# Substitutions in a nanobody against a Sel1 repeat protein

The target is a Sel1 repeat family protein from an Oceanospirillaceae bacterium, and the binder is a 126-residue nanobody.

Target sequence: MHSLHPWQSQVLLSYSLEDEVDMSQSGGHEFKLACQYEYQQSYLRAQFWYQTSARKGHHQGQNNLAVIYALGRVEQASPVDALNWLLKSAEQGDPLAKRNLTCLRIDSQTLSNQRFVI

Starting binder: QVQLQESGGGLVQAGGSLRLSCAASERIDSLLTMGWFRQGPGKEREFAAAILPNLGATYYADSVKGRFTISRDNDKNTVYLQMNSLKPDDTAVYYCAATKTFDFLGLTRPEEYDYWGQGTQVTVSS

Predicted structure:
């Protein structure tokens, strides 16, 4: 049984199936599909569709992709890649990405462990 | 131990331009954050600009936006500060700083930077 880590109460924020999808941007359909896979805890499939959405410039897709990477939901994510997507989302004015930036800290000495200090 | 060396300071007339350079002793893509701070006579060090060398993202103090441009050349391990439309209020010692961390709220705070150059004097005459 794993004990709860104190930082788990200060988690990074993602959009979910309950949130309104921004359909004014390309990638909204892929974002919605990714949210469905994430709800099912199918993180690799969710990551694939968030990536597709994010590459199309969808700000909610960019935010959620960054959070999947930052929380270690997929093993091959780089902390710098997570930061890159979060910055792109925040530059578009995404409110969750702006808030998430204030919670994200990267230390280059820990990059080999692919971990964040939250 | 990262060593930073500034160059390019000097005397310039108001309205003129200068380009500062900051050479690092390590690859700058291993430094997640680099920036320029300045300290006028009798003042605290204040943030001027920052760059994330890996990503190219840049940040500016309001007092220098549109006049200063921070850039990098990762192959030369160097960060630059192009200063245009200089004003007498820009007179200061300019310091290059770097850290191996990223913290968005800490970009403008000198205490978040681990490595510092010795500074280069910029003097803008009226």
């Amino acid at each position: 049984m794993h004990s709860l880590h104190p930082w788990q109460s200060q988690v990074l924020l993602s959009y979910s199936l309950e949130d309104e999808v921004d359909m004014s941007q390309s990638g909204g359909h892929e974002f919605k599909l990714a949210c469905q896979y994430e709800y099912q805890q199918s993180y690799l499939r969710a990551q694939f569709w968030y990536q597709t959405s994010a590459r199309k410039g969808h700000h909610q897709g960019q935010n959620n992709l960054a959070v999947i990477y930052a929380l270690g939901r997929v093993e091959q994510a780089s902390p710098v890649d997570a930061l890159n997507w979060l910055l792109k989302s925040a530059e578009q004015g995404d409110p969750l990405a702006k808030r998430n930036l204030t919670c994200l800290r990267i230390d280059s000495q820990t990059l080999s462990n692919q971990r964040f200090v939250i | 131990q990262v060593q930073l060396q500034e160059s390019g300071g000097g005397l310039v007339q108001a309205g003129g331009s200068l380009r500062l350079s900051c050479a690092a002793s390590e690859r700058i893509d291993s430094l997640l954050t680099m920036g320029w701070f300045r300290q006028g006579p009798g003042k605290e060090r204040e943030f001027a600009a920052a760059i994330l060398p890996n990503l190219g993202a840049t940040y500016y103090a309001d007092s220098v936006k549109g006049r200063f441009t921070i850039s990098r050349d990762n192959d030369k391990n160097t960060v630059y500060l192009q200063m245009n439309s200089l004003k007498p209020d820009d007179t200061a010692v300019y310091y290059c700083a770097a850290t191996k961390t990223f913290d968005f709220l800490g970009l403008t705070r000198p205490e978040e930077y681990d490595y510092w150059g010795q500074g280069t004097q910029v003097t803008v005459s009226s």

The site combines target helices, which present Val80, Leu83, Asn84, Leu101 and Thr102, with a loop running from Leu104 to Asp107 and the helix that follows at Ser108. Numbering is sequential along each chain, not by an antibody scheme.

All structures and binding outcomes here are computer predictions, not measurements. Each mutant is built on the running best and compared with it, and substitutions are carried forward only where stated.

## L55Y

Problem: Binder Leu55, in CDR2, packs against target Val80, Leu83 and Asn84. True or false: L55Y changes predicted binding very little.

Solution: False; predicted binding deteriorates. The mutant has no reliable pose, so the cause is uncertain. The larger ring may fit poorly in these surroundings.

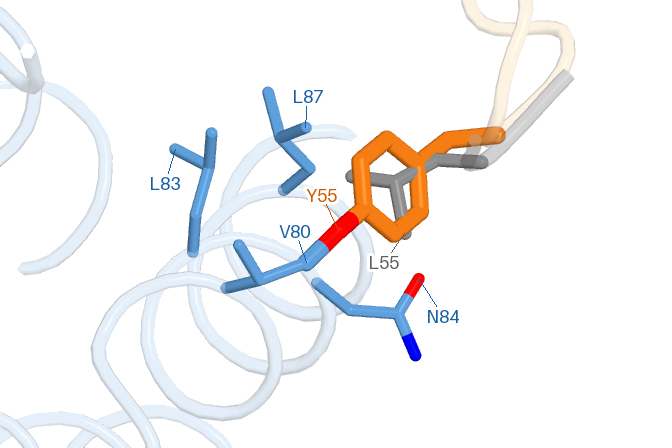
L55Y beside target Val80, Leu83, Asn84 and Leu87, with the old side chain gray, the new one orange and target residues blue. Only one of the repeated predictions is pictured each time, with dashes for its possible hydrogen bonds; some don't hold up in repeat predictions, and the text doesn't count them.

## K100H

Problem: Binder Lys100, in CDR3, hydrogen-bonds through its backbone to target Ser108. How would K100H change modelled engagement?

Solution: It weakens modelled engagement greatly, leaving no dependable pose. Histidine could offer the same backbone bonds, so the contacts do not explain the loss.

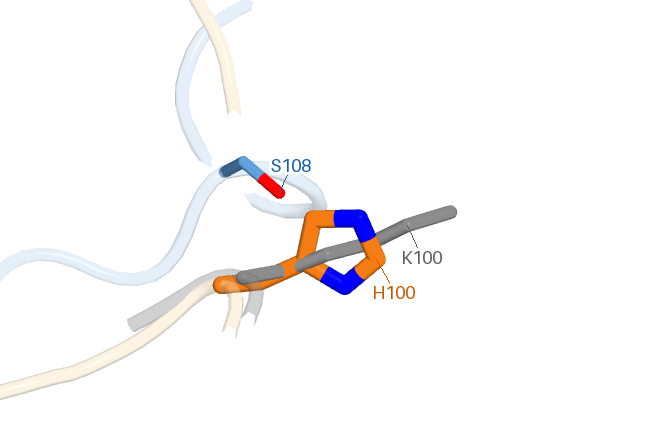
K100H overlaid on the earlier pose, beside target Ser108.

## S30P

Problem: Binder Ser30, in CDR1, only grazes target Ser108. Would S30P disrupt predicted binding?

Solution: Yes, predicted binding is severely disrupted, and the binder's placement becomes uncertain. Proline restricts the backbone and lacks an amide hydrogen, so it may distort CDR1.

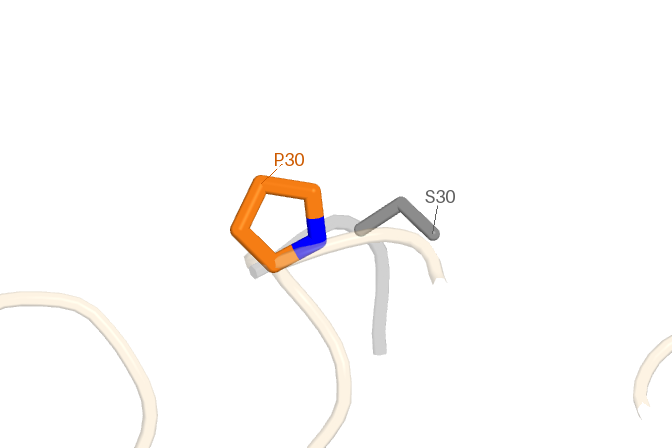
S30P overlaid on the earlier pose, with no target residue near enough to draw.

## F104W

Problem: Binder Phe104, in CDR3, rests against target Leu101. Suppose F104W were introduced. What would happen to binding?

Solution: Probably little change at all, by prediction. Tryptophan keeps the Leu101 contact, which suggests that either aromatic ring can cover this nonpolar spot.

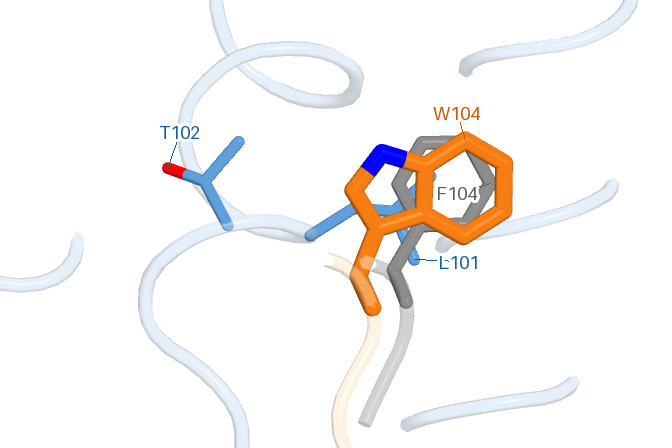
F104W beside target Leu101 and Thr102.

## T101I

Problem: Binder Thr101, in CDR3, lies against target Asp107. True or false: T101I changes predicted binding very little.

Solution: False; predicted binding improves, and this mutant becomes the running best. Ile101 keeps the Asp107 contact and also reaches target Arg105. Isoleucine is branched like threonine but larger and nonpolar, so it may cover the carbon portions of these charged residues better.

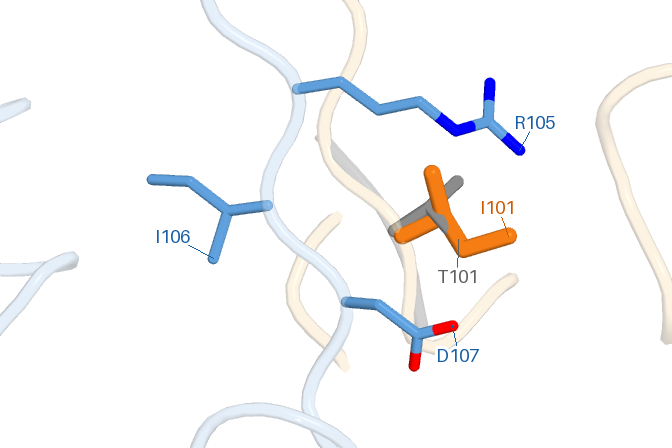
T101I beside target Arg105, Ile106 and Asp107.

## A57N and F104R

Problem: Binder Ala57, in CDR2, brushes target Leu87, while binder Phe104 meets target Leu101. How would A57N and F104R together change modelled engagement?

Solution: They weaken modelled engagement greatly, and no trustworthy pose emerges. Both put polar groups near target leucines, which may be costly, but this mutant cannot separate their effects.

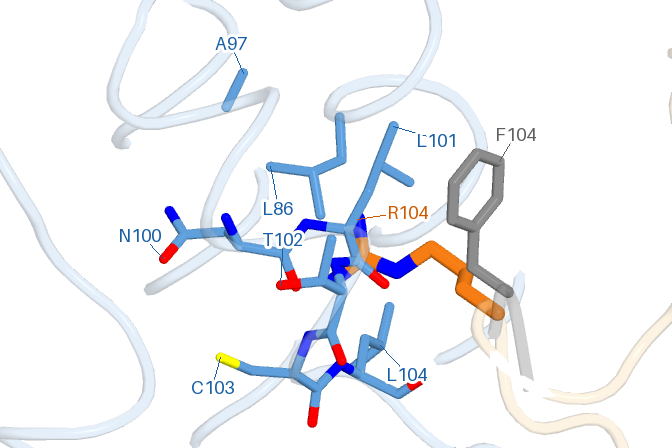
F104R overlaid on the earlier pose, among target residues including Asn100, Leu101, Thr102 and Leu104.

## L55I and D103E

Problem: Binder Leu55 contacts target Val80, Leu83 and Asn84, and binder Asp103, in CDR3, forms a salt bridge with target Arg105. Would L55I with D103E disrupt predicted binding?

Solution: No, predicted binding looks undisturbed. Ile55 keeps leucine's partners and adds target Leu87, while Glu103 touches Arg105 without the salt bridge. Both conservative substitutions may be tolerated, or a gain may offset a loss.

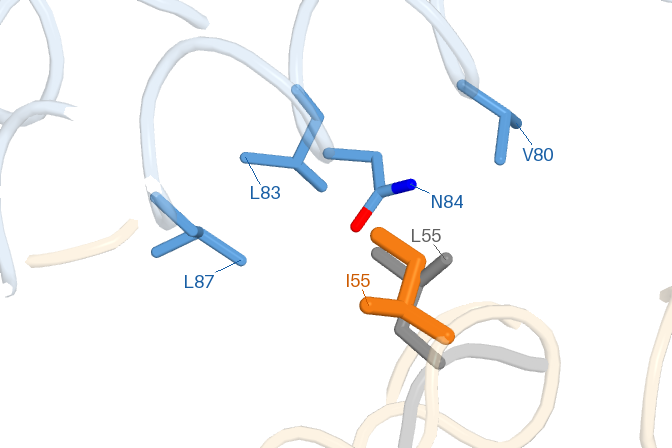
L55I beside target Val80, Leu83, Asn84 and Leu87.

## L32W

Problem: Binder Leu32, in CDR1, sits against target Ile106, Asp107 and Ser108. Suppose L32W were introduced. What would happen to binding?

Solution: It would probably weaken sharply, and the prediction settles on no clear pose. Tryptophan may be too bulky for the space beside the target loop.

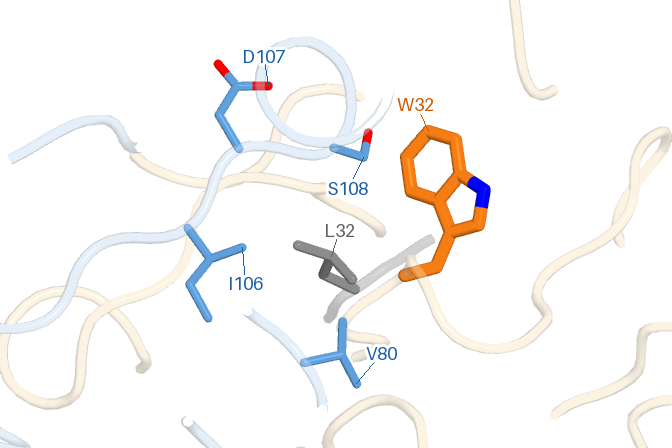
L32W overlaid on the earlier pose, beside target Val80, Ile106, Asp107 and Ser108.

## K100H beside Ile101

Problem: Binder Lys100 still makes its backbone bonds to target Ser108, but its neighbour is now Ile101. True or false: K100H changes predicted binding very little.

Solution: False; predicted binding improves, and His100 joins Ile101 in the running best. Histidine retains the Ser108 bonds and gains contact with target Gln109. Only T101I distinguishes this mutant from the earlier K100H, so isoleucine may hold CDR3 in a shape that accommodates the ring.

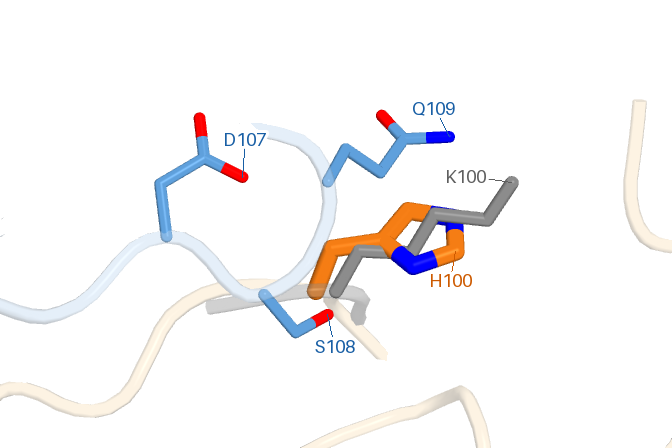
K100H beside target Asp107, Ser108 and Gln109.

## F102Y

Problem: Binder Phe102, in CDR3, leans on target Leu83 and shares a backbone hydrogen bond with target Ile106. How would F102Y change modelled engagement?

Solution: It leaves modelled engagement about the same. Tyr102 keeps those contacts, touches target Leu104 and hydrogen-bonds to the backbone of target Leu101. Binder Leu105, however, loses target Thr102, so gains and losses may cancel.

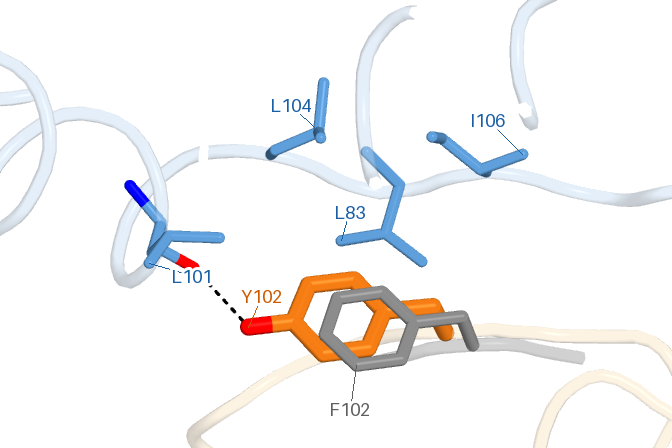
F102Y beside target Leu83, Leu101, Leu104 and Ile106.

## H100I

Problem: Binder His100 bonds to target Ser108 through its backbone and lies against target Gln109. Would H100I disrupt predicted binding?

Solution: Yes, predicted binding weakens. Ile100 makes the same contacts, so they do not account for the difference. A flat, polar ring may suit Gln109 better than a branched hydrocarbon does.

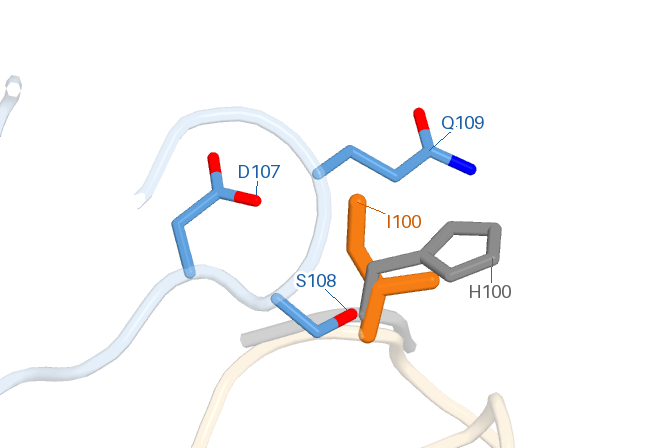
H100I beside target Asp107, Ser108 and Gln109.

## D103L

Problem: Binder Asp103 pairs its negative charge with target Arg105. Suppose D103L were introduced. What would happen to binding?

Solution: It would probably weaken greatly, with no reliable pose predicted. Leucine is near aspartate in size but cannot complement arginine's charge. Since glutamate was tolerated alongside L55I, an acidic group may matter more than exact salt-bridge geometry.

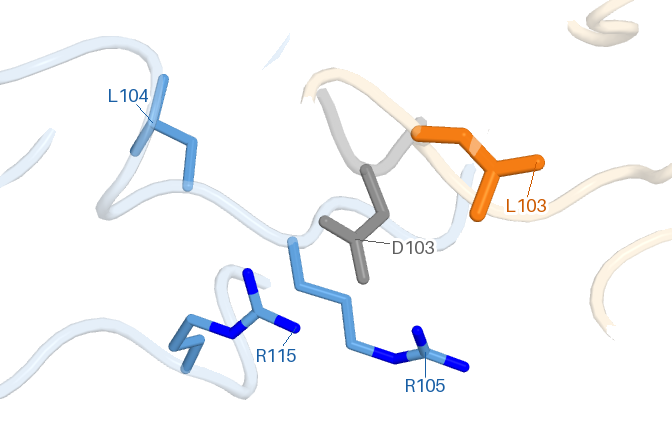
D103L overlaid on the earlier pose, beside target Leu104, Arg105 and Arg115.

## N54G

Problem: Binder Asn54, in CDR2, makes only glancing contact with target Val80. True or false: N54G changes predicted binding very little.

Solution: True; predicted binding is about the same. Gly54 has no persistent contact with the target, so the asparagine side chain probably contributes little.

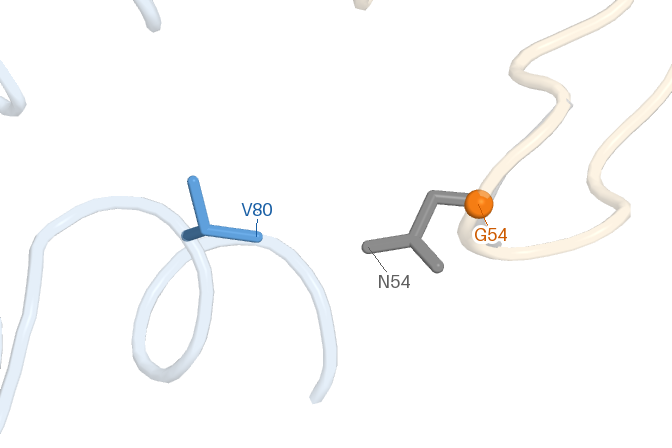
N54G beside target Val80.

## F104R

Problem: In the running best, binder Phe104 rests on target Thr102. How would F104R alone change modelled engagement?

Solution: It weakens modelled engagement greatly, leaving the pose unresolved. Arginine is thus damaging without A57N. Phenylalanine and tryptophan both serve here, so the spot probably prefers an aromatic surface to a positive charge, which nearby target Lys98 and Arg99 may also repel.

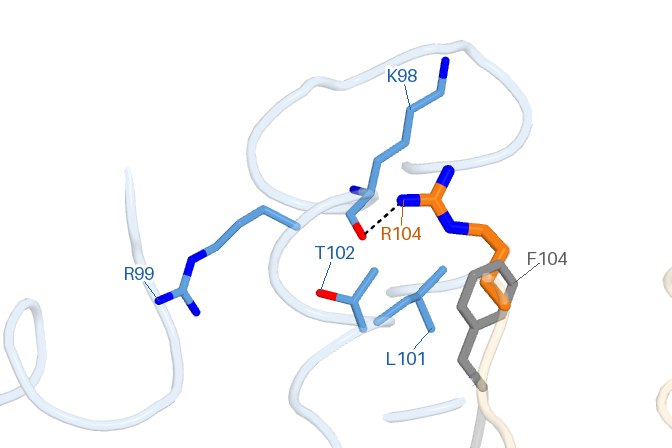
F104R beside target Lys98, Arg99, Leu101 and Thr102.

## N54R and L55Y

Problem: Binder Asn54 skims target Val80, and binder Leu55 now contacts target Leu83 and Asn84. Would N54R with L55Y disrupt predicted binding?

Solution: No, the pair enhances predicted binding, and both substitutions enter the running best. Arg54 packs against Val80. Tyr55 hydrogen-bonds to the Val80 backbone and covers Leu83, Asn84 and Leu87, while binder Leu52 also reaches target Leu87. CDR2 seems to sit more fully on this helix.

Neither substitution can take the credit alone. L55Y lowered predicted binding in the starting design, so tyrosine may depend on Arg54, on the CDR3 substitutions, or on both.

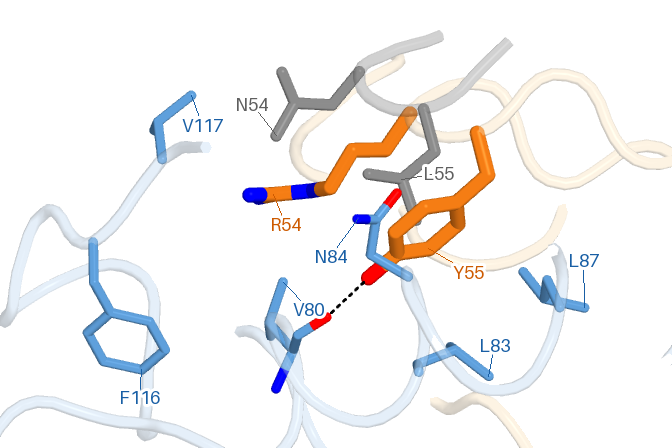
N54R and L55Y beside target Val80, Leu83, Asn84, Leu87, Phe116 and Val117.

## L32A

Problem: Binder Leu32 nestles against target Ile106 and Ser108. Suppose L32A were introduced. What would happen to binding?

Solution: It is predicted to weaken sharply. Ala32 hardly reaches either residue, and the pose shifts. Binder Leu52 loses target Leu87, while binder Arg54 loses its packing, and Tyr55 its hydrogen bond, at target Val80.

New contacts form, from binder Tyr55 to Val80, His100 to Ser108 and Phe104 to Leu101, but evidently do not compensate. With tryptophan also unfavorable, leucine seems to be the size that seats the binder.

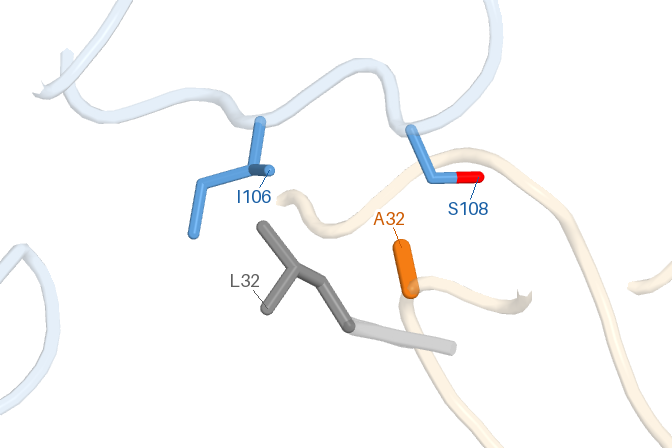
L32A beside target Ile106 and Ser108.

## Y55E

Problem: Binder Tyr55 hydrogen-bonds to the backbone of target Val80 and covers target Leu83, Asn84 and Leu87. True or false: Y55E changes predicted binding very little.

Solution: False; predicted binding deteriorates. Glu55 touches Asn84 and Leu87 but loses Leu83 and the Val80 bond, and binder Leu52 loses Leu87. A charged side chain probably suits this largely nonpolar helix face poorly.

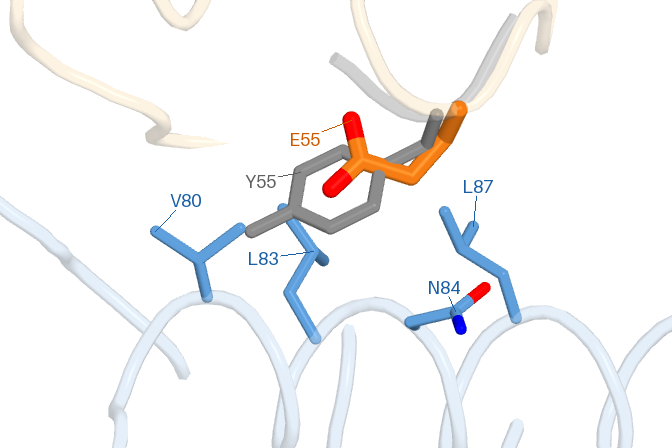
Y55E beside target Val80, Leu83, Asn84 and Leu87.

## What the target wants

The overall best design carries N54R, L55Y, K100H and T101I. Its predicted binding is far better than that of the starting design, and its interface is modelled with confidence.

Final binder: QVQLQESGGGLVQAGGSLRLSCAASERIDSLLTMGWFRQGPGKEREFAAAILPRYGATYYADSVKGRFTISRDNDKNTVYLQMNSLKPDDTAVYYCAATHIFDFLGLTRPEEYDYWGQGTQVTVSS

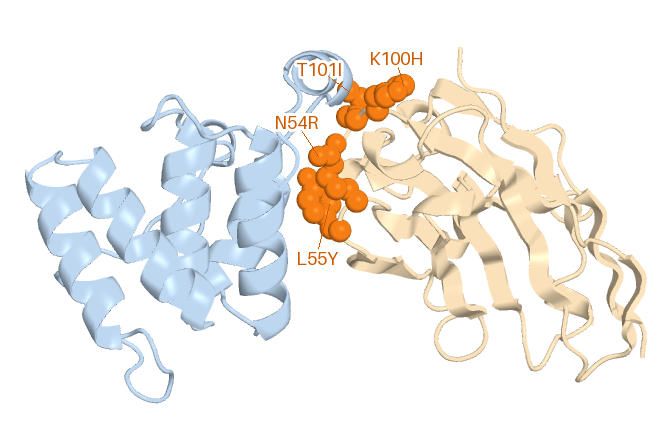
The whole final complex, with the target pale blue, the binder pale orange and side chains that differ from the start as orange spheres.

The predictions favor a CDR3 that lies along the target loop, with backbone hydrogen bonds from binder positions 100 and 102 to target Ser108 and Ile106. They favor isoleucine at 101 and, with it in place, histidine at 100. Aromatic residues at 102 and 104 suit the surface around target Leu83, Leu101 and Thr102. An acidic residue is preferred at 103, where aspartate joins binder Glu112 in pairing with target Arg105.

In CDR1, the predictions favor leucine at 32 against target Ile106 and Ser108. In CDR2, they favor uncharged packing at 55 on the helix from target Val80 to Leu87, with tyrosine doing best alongside Arg54 and the CDR3 substitutions.

They disfavor proline at binder position 30, much larger or smaller residues at 32, glutamate at 55, isoleucine at 100, leucine at 103 and arginine at 104. His100 and Tyr55 each lower predicted binding when placed alone in the starting design, so they are favored only in the company of other substitutions.